Designing an antibody against a Nudix hydrolase domain

A tyrosine sits on a loop of this Nudix hydrolase domain-containing protein, right beside a tryptophan, and an antibody Fv is modelled against the surface around it. Every structure and outcome here comes from prediction, with no assay behind it.

Target sequence: MRYRACSLCIIKRGESILLEQFPEEDGIITFRPVGGTIEYGEDSKSAVIREVKEEINIDIIEPKLIGIIEHIFPWYGEIGHEYDFIYEASFSRMDNYNKNEFEGIEGEKKFIAVWKNLDDFEENLQYKLVPDGLYEMLTSGQISDIKHINTKDLLAFKGA

Starting antibody, VH and VL: VH: QVQLVQSEAEVKKPGSSVKVSCKASGGSSYRVLSSWVRQAPGQGLEWMGGIIPMYGIINYAQKFQGRVTITADKSTSTAYMELSSLRSEDTAVYYCARESELAYFYPQHGLHYWGQGTLVTVSS VL: DIQMTQSPSSLSASVGDRVTITCRASQSIGTALNWYQQKPGKAPKLLIYAASTLKSGVPSRFSGSGSGTDFTLTISSLQPEDFATYYCQQSYKMPFTFGQGTKVEIK

That tyrosine is target Y76. It and its neighbour W75 meet hydrophobic side chains from the antibody, while an acidic target loop carrying E25 and D26 takes hydrogen bonds from VH and VL. Numbering runs sequentially along each chain, without a standard antibody scheme. Each variant is compared with the parent, meaning the best design so far.

1. S to H at position 100 of VH, in CDR-H3, gives a predicted decline in affinity from the parent. The serine hydrogen-bonds to target E25, whereas the histidine only rests against it. VH P107 gains contact with target F73 and W75, but that apparently does not make up for the lost bond.

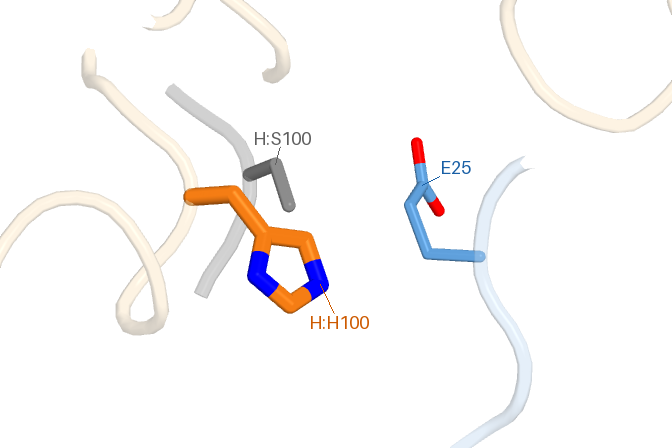
VH S100H beside target E25, with the old side chain in gray, the new one in orange and target residues in blue. Dashes in these pictures mark polar contacts in a single prediction; the description keeps to bonds found in a majority of the models.

2. This variant combines H to Y at position 112 of VH with F to M at position 96 of VL, and is expected to bind much as the parent does. In CDR-H3, the tyrosine moves the histidine's hydrogen bond and packing from target E25 to D26. In CDR-L3, the methionine lies against target Y76 as the phenylalanine did. These look like even trades.

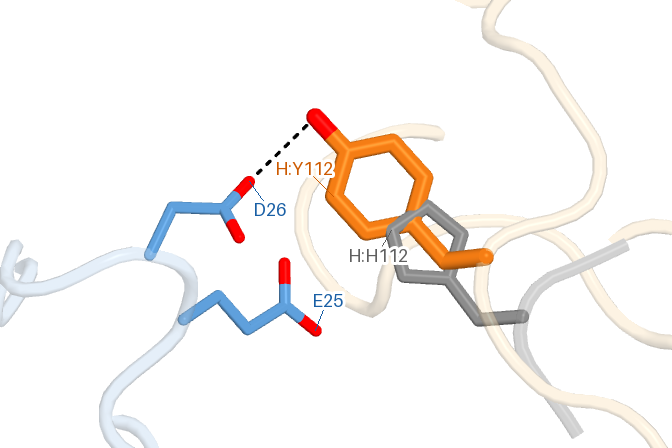
VH H112Y with target E25 and D26.

3. With the parent as the baseline, Y to G at position 30 of VH plus F to Y at position 96 of VL raises predicted affinity. Neither residue at VH 30, in CDR-H1, contacts the target steadily, and VL Y96 only grazes target Y76, so direct contacts do not explain the gain. Elsewhere, VH L33 gains a backbone hydrogen bond to target Y76 and VH Y106 bonds to target T30, while VH E101 loses its salt bridge to target K109. The loops may be settling differently, though neither mutation can be credited alone. Both carry forward into the new parent.

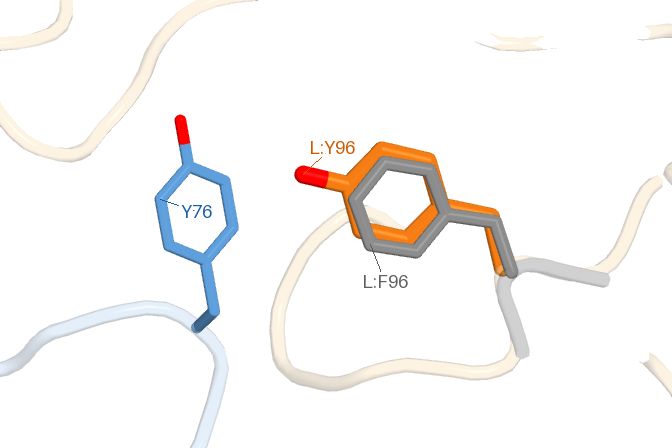
VL F96Y next to target Y76.

4. L to N at position 33 and Y to V at position 106, both in VH, are predicted to strongly disfavor complex formation. In the parent, VH L33 of CDR-H1 lies against target Y76, and VH Y106 of CDR-H3 bonds to target T30 and covers T30 and V130. The variant cannot be placed on the target with confidence, so its contacts cannot be read.

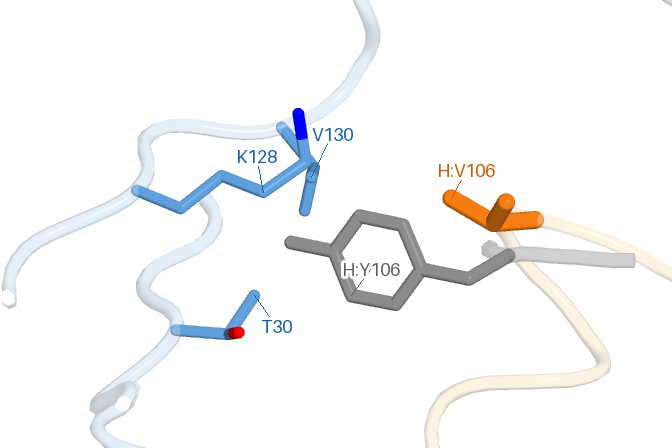
VH Y106V with target T30, K128 and V130.

5. For Y to I at position 55 and L to I at position 102, both in VH, the prediction is weaker binding than the parent's. At VH 55, in CDR-H2, the isoleucine keeps target W75 but exchanges R4 for R2. At VH 102, in CDR-H3, it keeps target T30 and loses F22 and E25, perhaps because it branches closer to the backbone than leucine. Hydrogen bonds also reshuffle elsewhere, and the cost cannot be divided between the mutations.

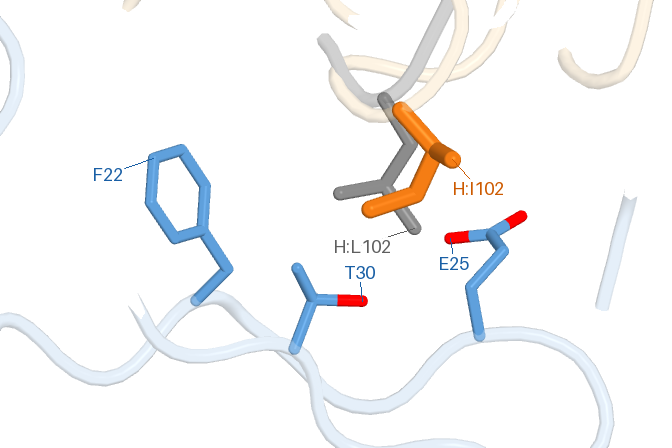
VH L102I with target F22, E25 and T30.

6. The mutant with G to A at position 30 of VL is predicted to bind about as well as the parent. The CDR-L1 glycine brushes target F157 and A160, while the alanine touches L155. A methyl group near the target's C-terminus seems to make little difference.

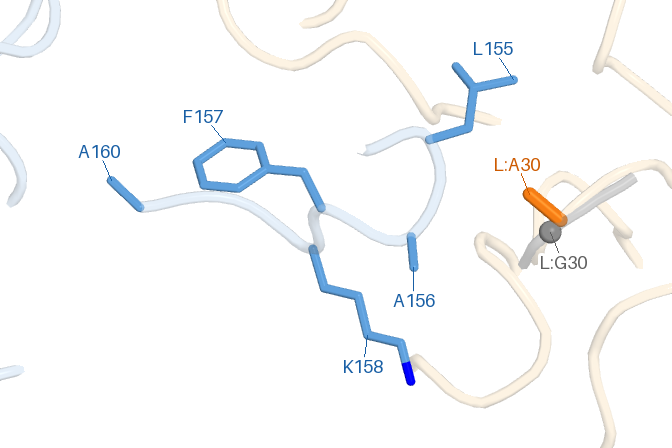
VL G30A with target L155, A156, F157, K158 and A160.

7. Relative to the parent, Y to F at position 55 of VH raises computed affinity. The ring keeps its contacts with target R4 and W75 and adds R2. The tyrosine hydroxyl has no hydrogen bond to the target, so removing it plausibly lets the ring fit more closely at little cost. This variant becomes the parent.

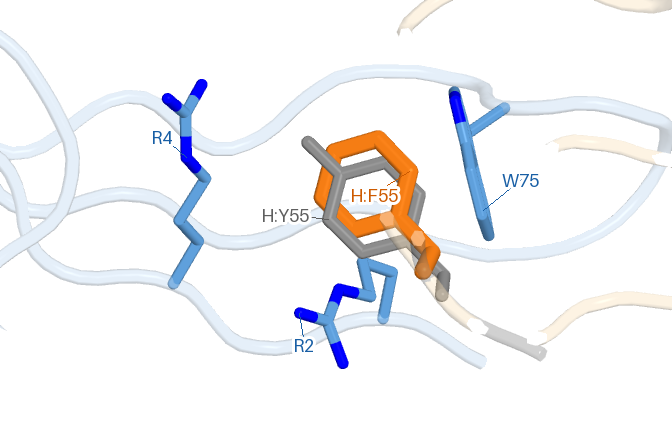
VH Y55F with target R2, R4 and W75.

8. Y to D at position 104 of VH, in CDR-H3, likely disfavors the modelled complex. The tyrosine lies against target R4 and hydrogen-bonds to both R4 and E82. The aspartate forms a salt bridge with R4 but gives up the packing and the bond to E82. Pairing charges appears to be worth less here than a ring whose hydroxyl can serve a basic and an acidic partner.

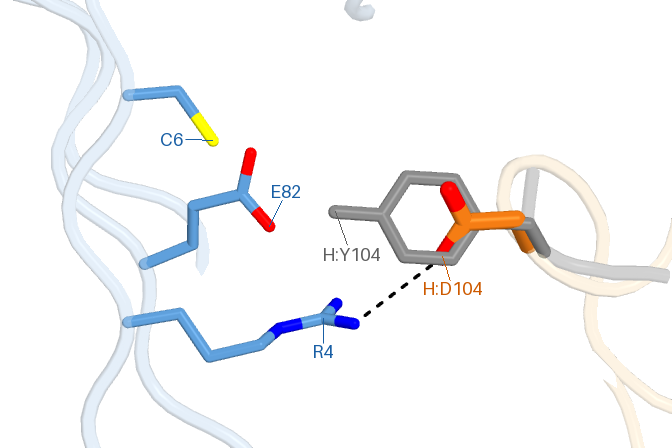
VH Y104D with target R4, C6 and E82.

9. Y to W at position 104 of VH brings a predicted drop in affinity from the parent. Tryptophan still leans on target R4, but the hydrogen bonds to R4 and E82 disappear, as does the contact between VH F55 and target R2. Together with the aspartate result, this suggests that the position wants both the ring and the hydroxyl.

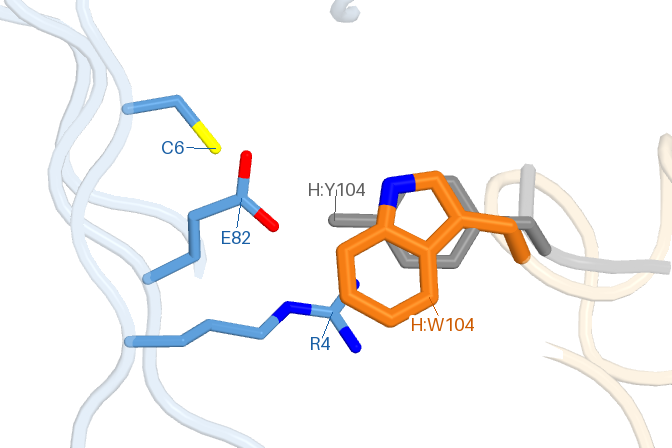
VH Y104W with target R4, C6 and E82.

10. A variant with Y to N at position 113 of VH and Y to W at position 49 of VL is expected to bind less tightly than the parent. At the end of CDR-H3, VH Y113 hydrogen-bonds to target E25, and the shorter asparagine makes no lasting contact. In the VL framework, tryptophan preserves the tyrosine's bond and packing with target D26. The lost bond to E25 is the likelier cause, although the mutations are not tested apart.

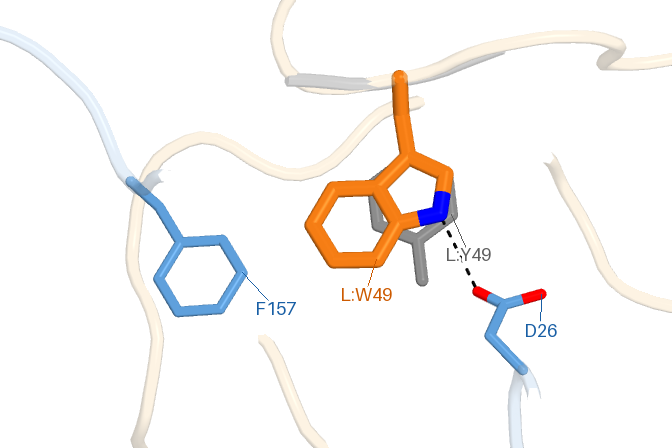
VL Y49W with target D26 and F157.

11. Against the parent, I to L at position 57 of VH leaves predicted affinity near baseline. Both CDR-H2 side chains sit against target W75, which seems to accept either shape. The isoleucine stays.

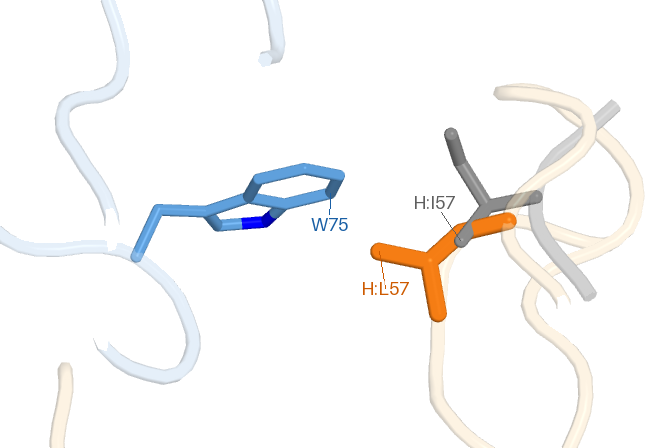
VH I57L beside target W75.

12. L to N at position 33 of VH, this time alone, is predicted to disfavor the complex heavily. Leucine packs against target Y76, while the polar asparagine hardly reaches it. The antibody shifts on the target, and VH L102 loses target F22 and E25. The leucine appears to anchor the whole pose, and losing it could be enough to explain variant 4, leaving the effect of the valine there unknown.

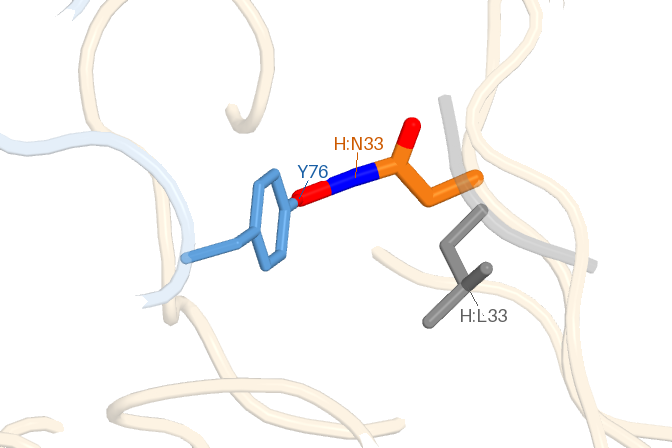
VH L33N beside target Y76.

13. R to Y at position 31 of VH, in CDR-H1, shows no real departure from the parent in predicted affinity. The arginine touches target F22 and forms a salt bridge with E106, but also sits near the like charge of R32. The tyrosine instead lies against target R4 and hydrogen-bonds to R4 and T37. Gains and losses seem to cancel, and the arginine is kept.

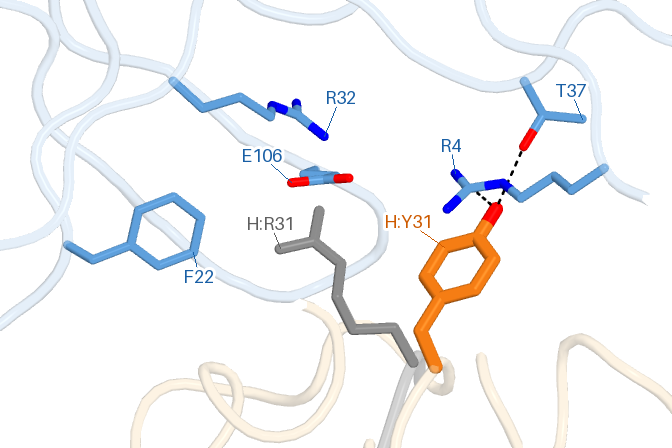
VH R31Y with target R4, F22, R32, T37 and E106.

14. The mutant with Y to W at position 104 of VH and K to M at position 93 of VL should, by prediction, bind more weakly than the parent. The CDR-L3 methionine settles against target G77, which the lysine only skims. The tryptophan again loses the hydrogen bonds to target R4 and E82. It lowers predicted affinity by itself in variant 9, and the methionine does not rescue it.

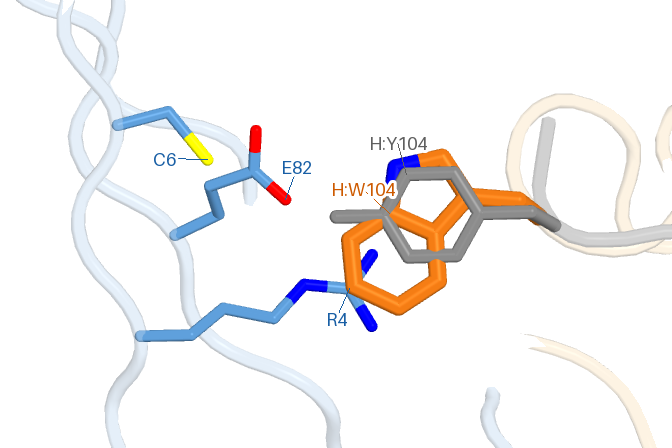
VH Y104W, from the variant that also carries VL K93M, with target R4, C6 and E82.

15. Compared with the parent, P to R at position 107 of VH raises predicted affinity by a large margin. The CDR-H3 proline makes only glancing contact with target P74, whereas the arginine packs against F73. Arginine's long chain and flat, charged tip suit an aromatic partner, and removing proline may also let the loop relax. VH S29 gains contact with target E106 too. The gain comes even though VH R31 now lies near the like charges of target R4 and K109. This is the new parent.

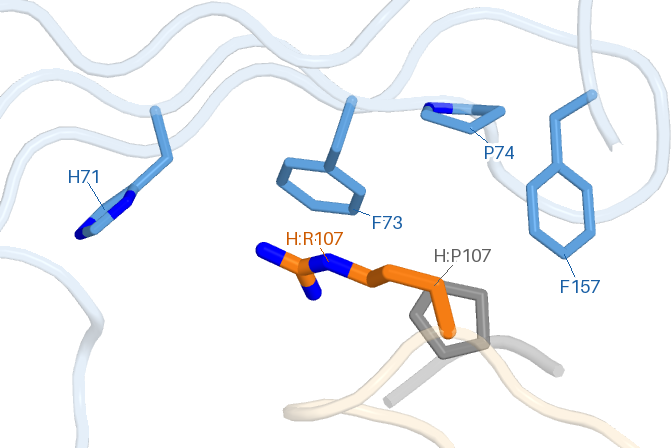
VH P107R with target H71, F73, P74 and F157.

16. L to D at position 102 of VH likely works strongly against complex formation, according to the model. Leucine nestles among target F22, E25 and T30, and aspartate holds none of them. A short, negative side chain is a poor match for a phenyl ring and is probably repelled by E25. The isoleucine in variant 5 also loses contacts here, which hints that shape matters along with hydrophobicity.

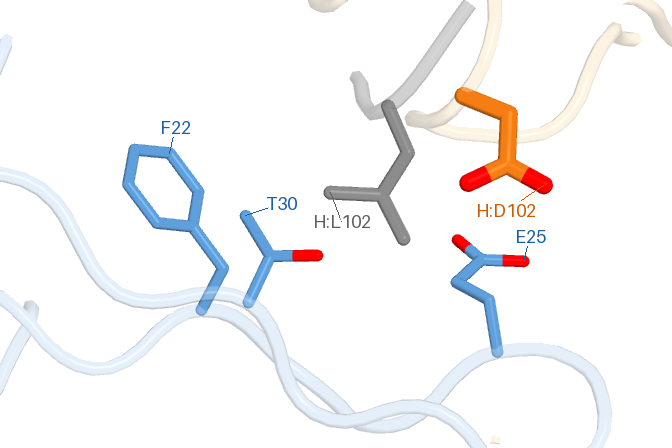
VH L102D with target F22, E25 and T30.

17. G to D at position 27 with S to I at position 28, both in VH CDR-H1, gives a predicted decline from the parent. The aspartate touches target K109 more fully than the glycine does, but forms no salt bridge. The isoleucine loses the backbone hydrogen bond that VH S28 makes with target E108, and VH S29 comes away from target E106. Either mutation could be bending the loop out of position.

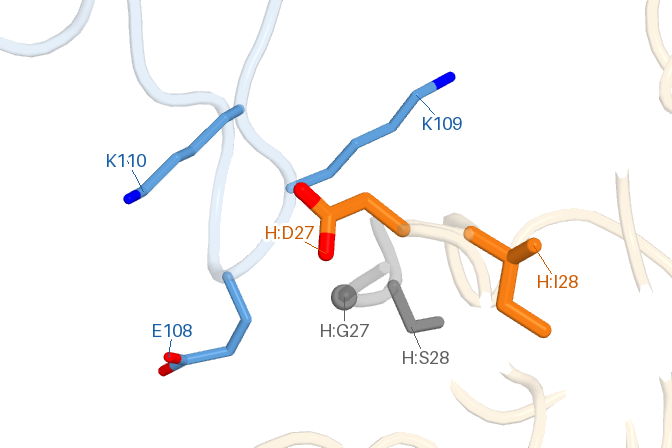
VH G27D and S28I with target E108, K109 and K110.

The best design overall is variant 15. It differs from the start by Y to G at position 30, Y to F at position 55 and P to R at position 107 in VH, and by F to Y at position 96 in VL. Its interface is modelled with confidence, and it is predicted to bind far better than the starting antibody.

Final antibody, VH and VL: VH: QVQLVQSEAEVKKPGSSVKVSCKASGGSSGRVLSSWVRQAPGQGLEWMGGIIPMFGIINYAQKFQGRVTITADKSTSTAYMELSSLRSEDTAVYYCARESELAYFYRQHGLHYWGQGTLVTVSS VL: DIQMTQSPSSLSASVGDRVTITCRASQSIGTALNWYQQKPGKAPKLLIYAASTLKSGVPSRFSGSGSGTDFTLTISSLQPEDFATYYCQQSYKMPYTFGQGTKVEIK

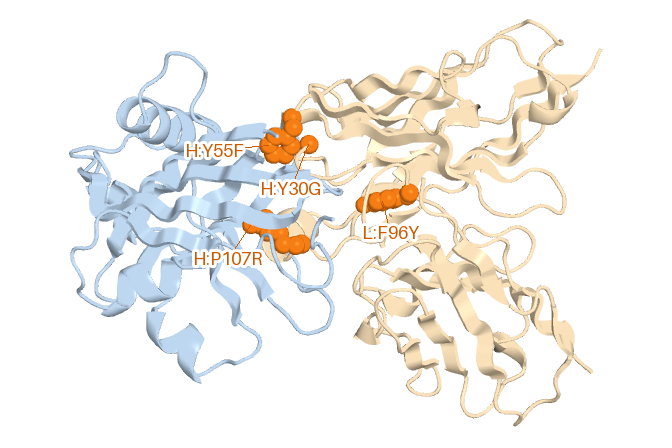
The final complex, with the target in pale blue, the antibody in pale orange and the side chains that differ from the start as orange spheres.

The predictions favor a binder that covers the target's aromatic residues closely. Target Y76 wants a hydrophobic partner such as leucine at VH 33, and W75 suits phenylalanine at VH 55 with isoleucine or leucine at VH 57. Target F73 favors arginine over proline at VH 107, and the patch of F22, E25 and T30 favors leucine at VH 102.

Around these, the predictions favor well-placed hydrogen bonds: tyrosine at VH 104 for target R4 and E82, serine at VH 100 and probably tyrosine at VH 113 for target E25, and a CDR-H1 backbone that stays against target E108. VH 31 and VL 30 look more forgiving. The changes to avoid are asparagine at VH 33 and aspartate at VH 102 above all, followed by giving up the tyrosine at VH 104 for a bigger ring or a salt bridge.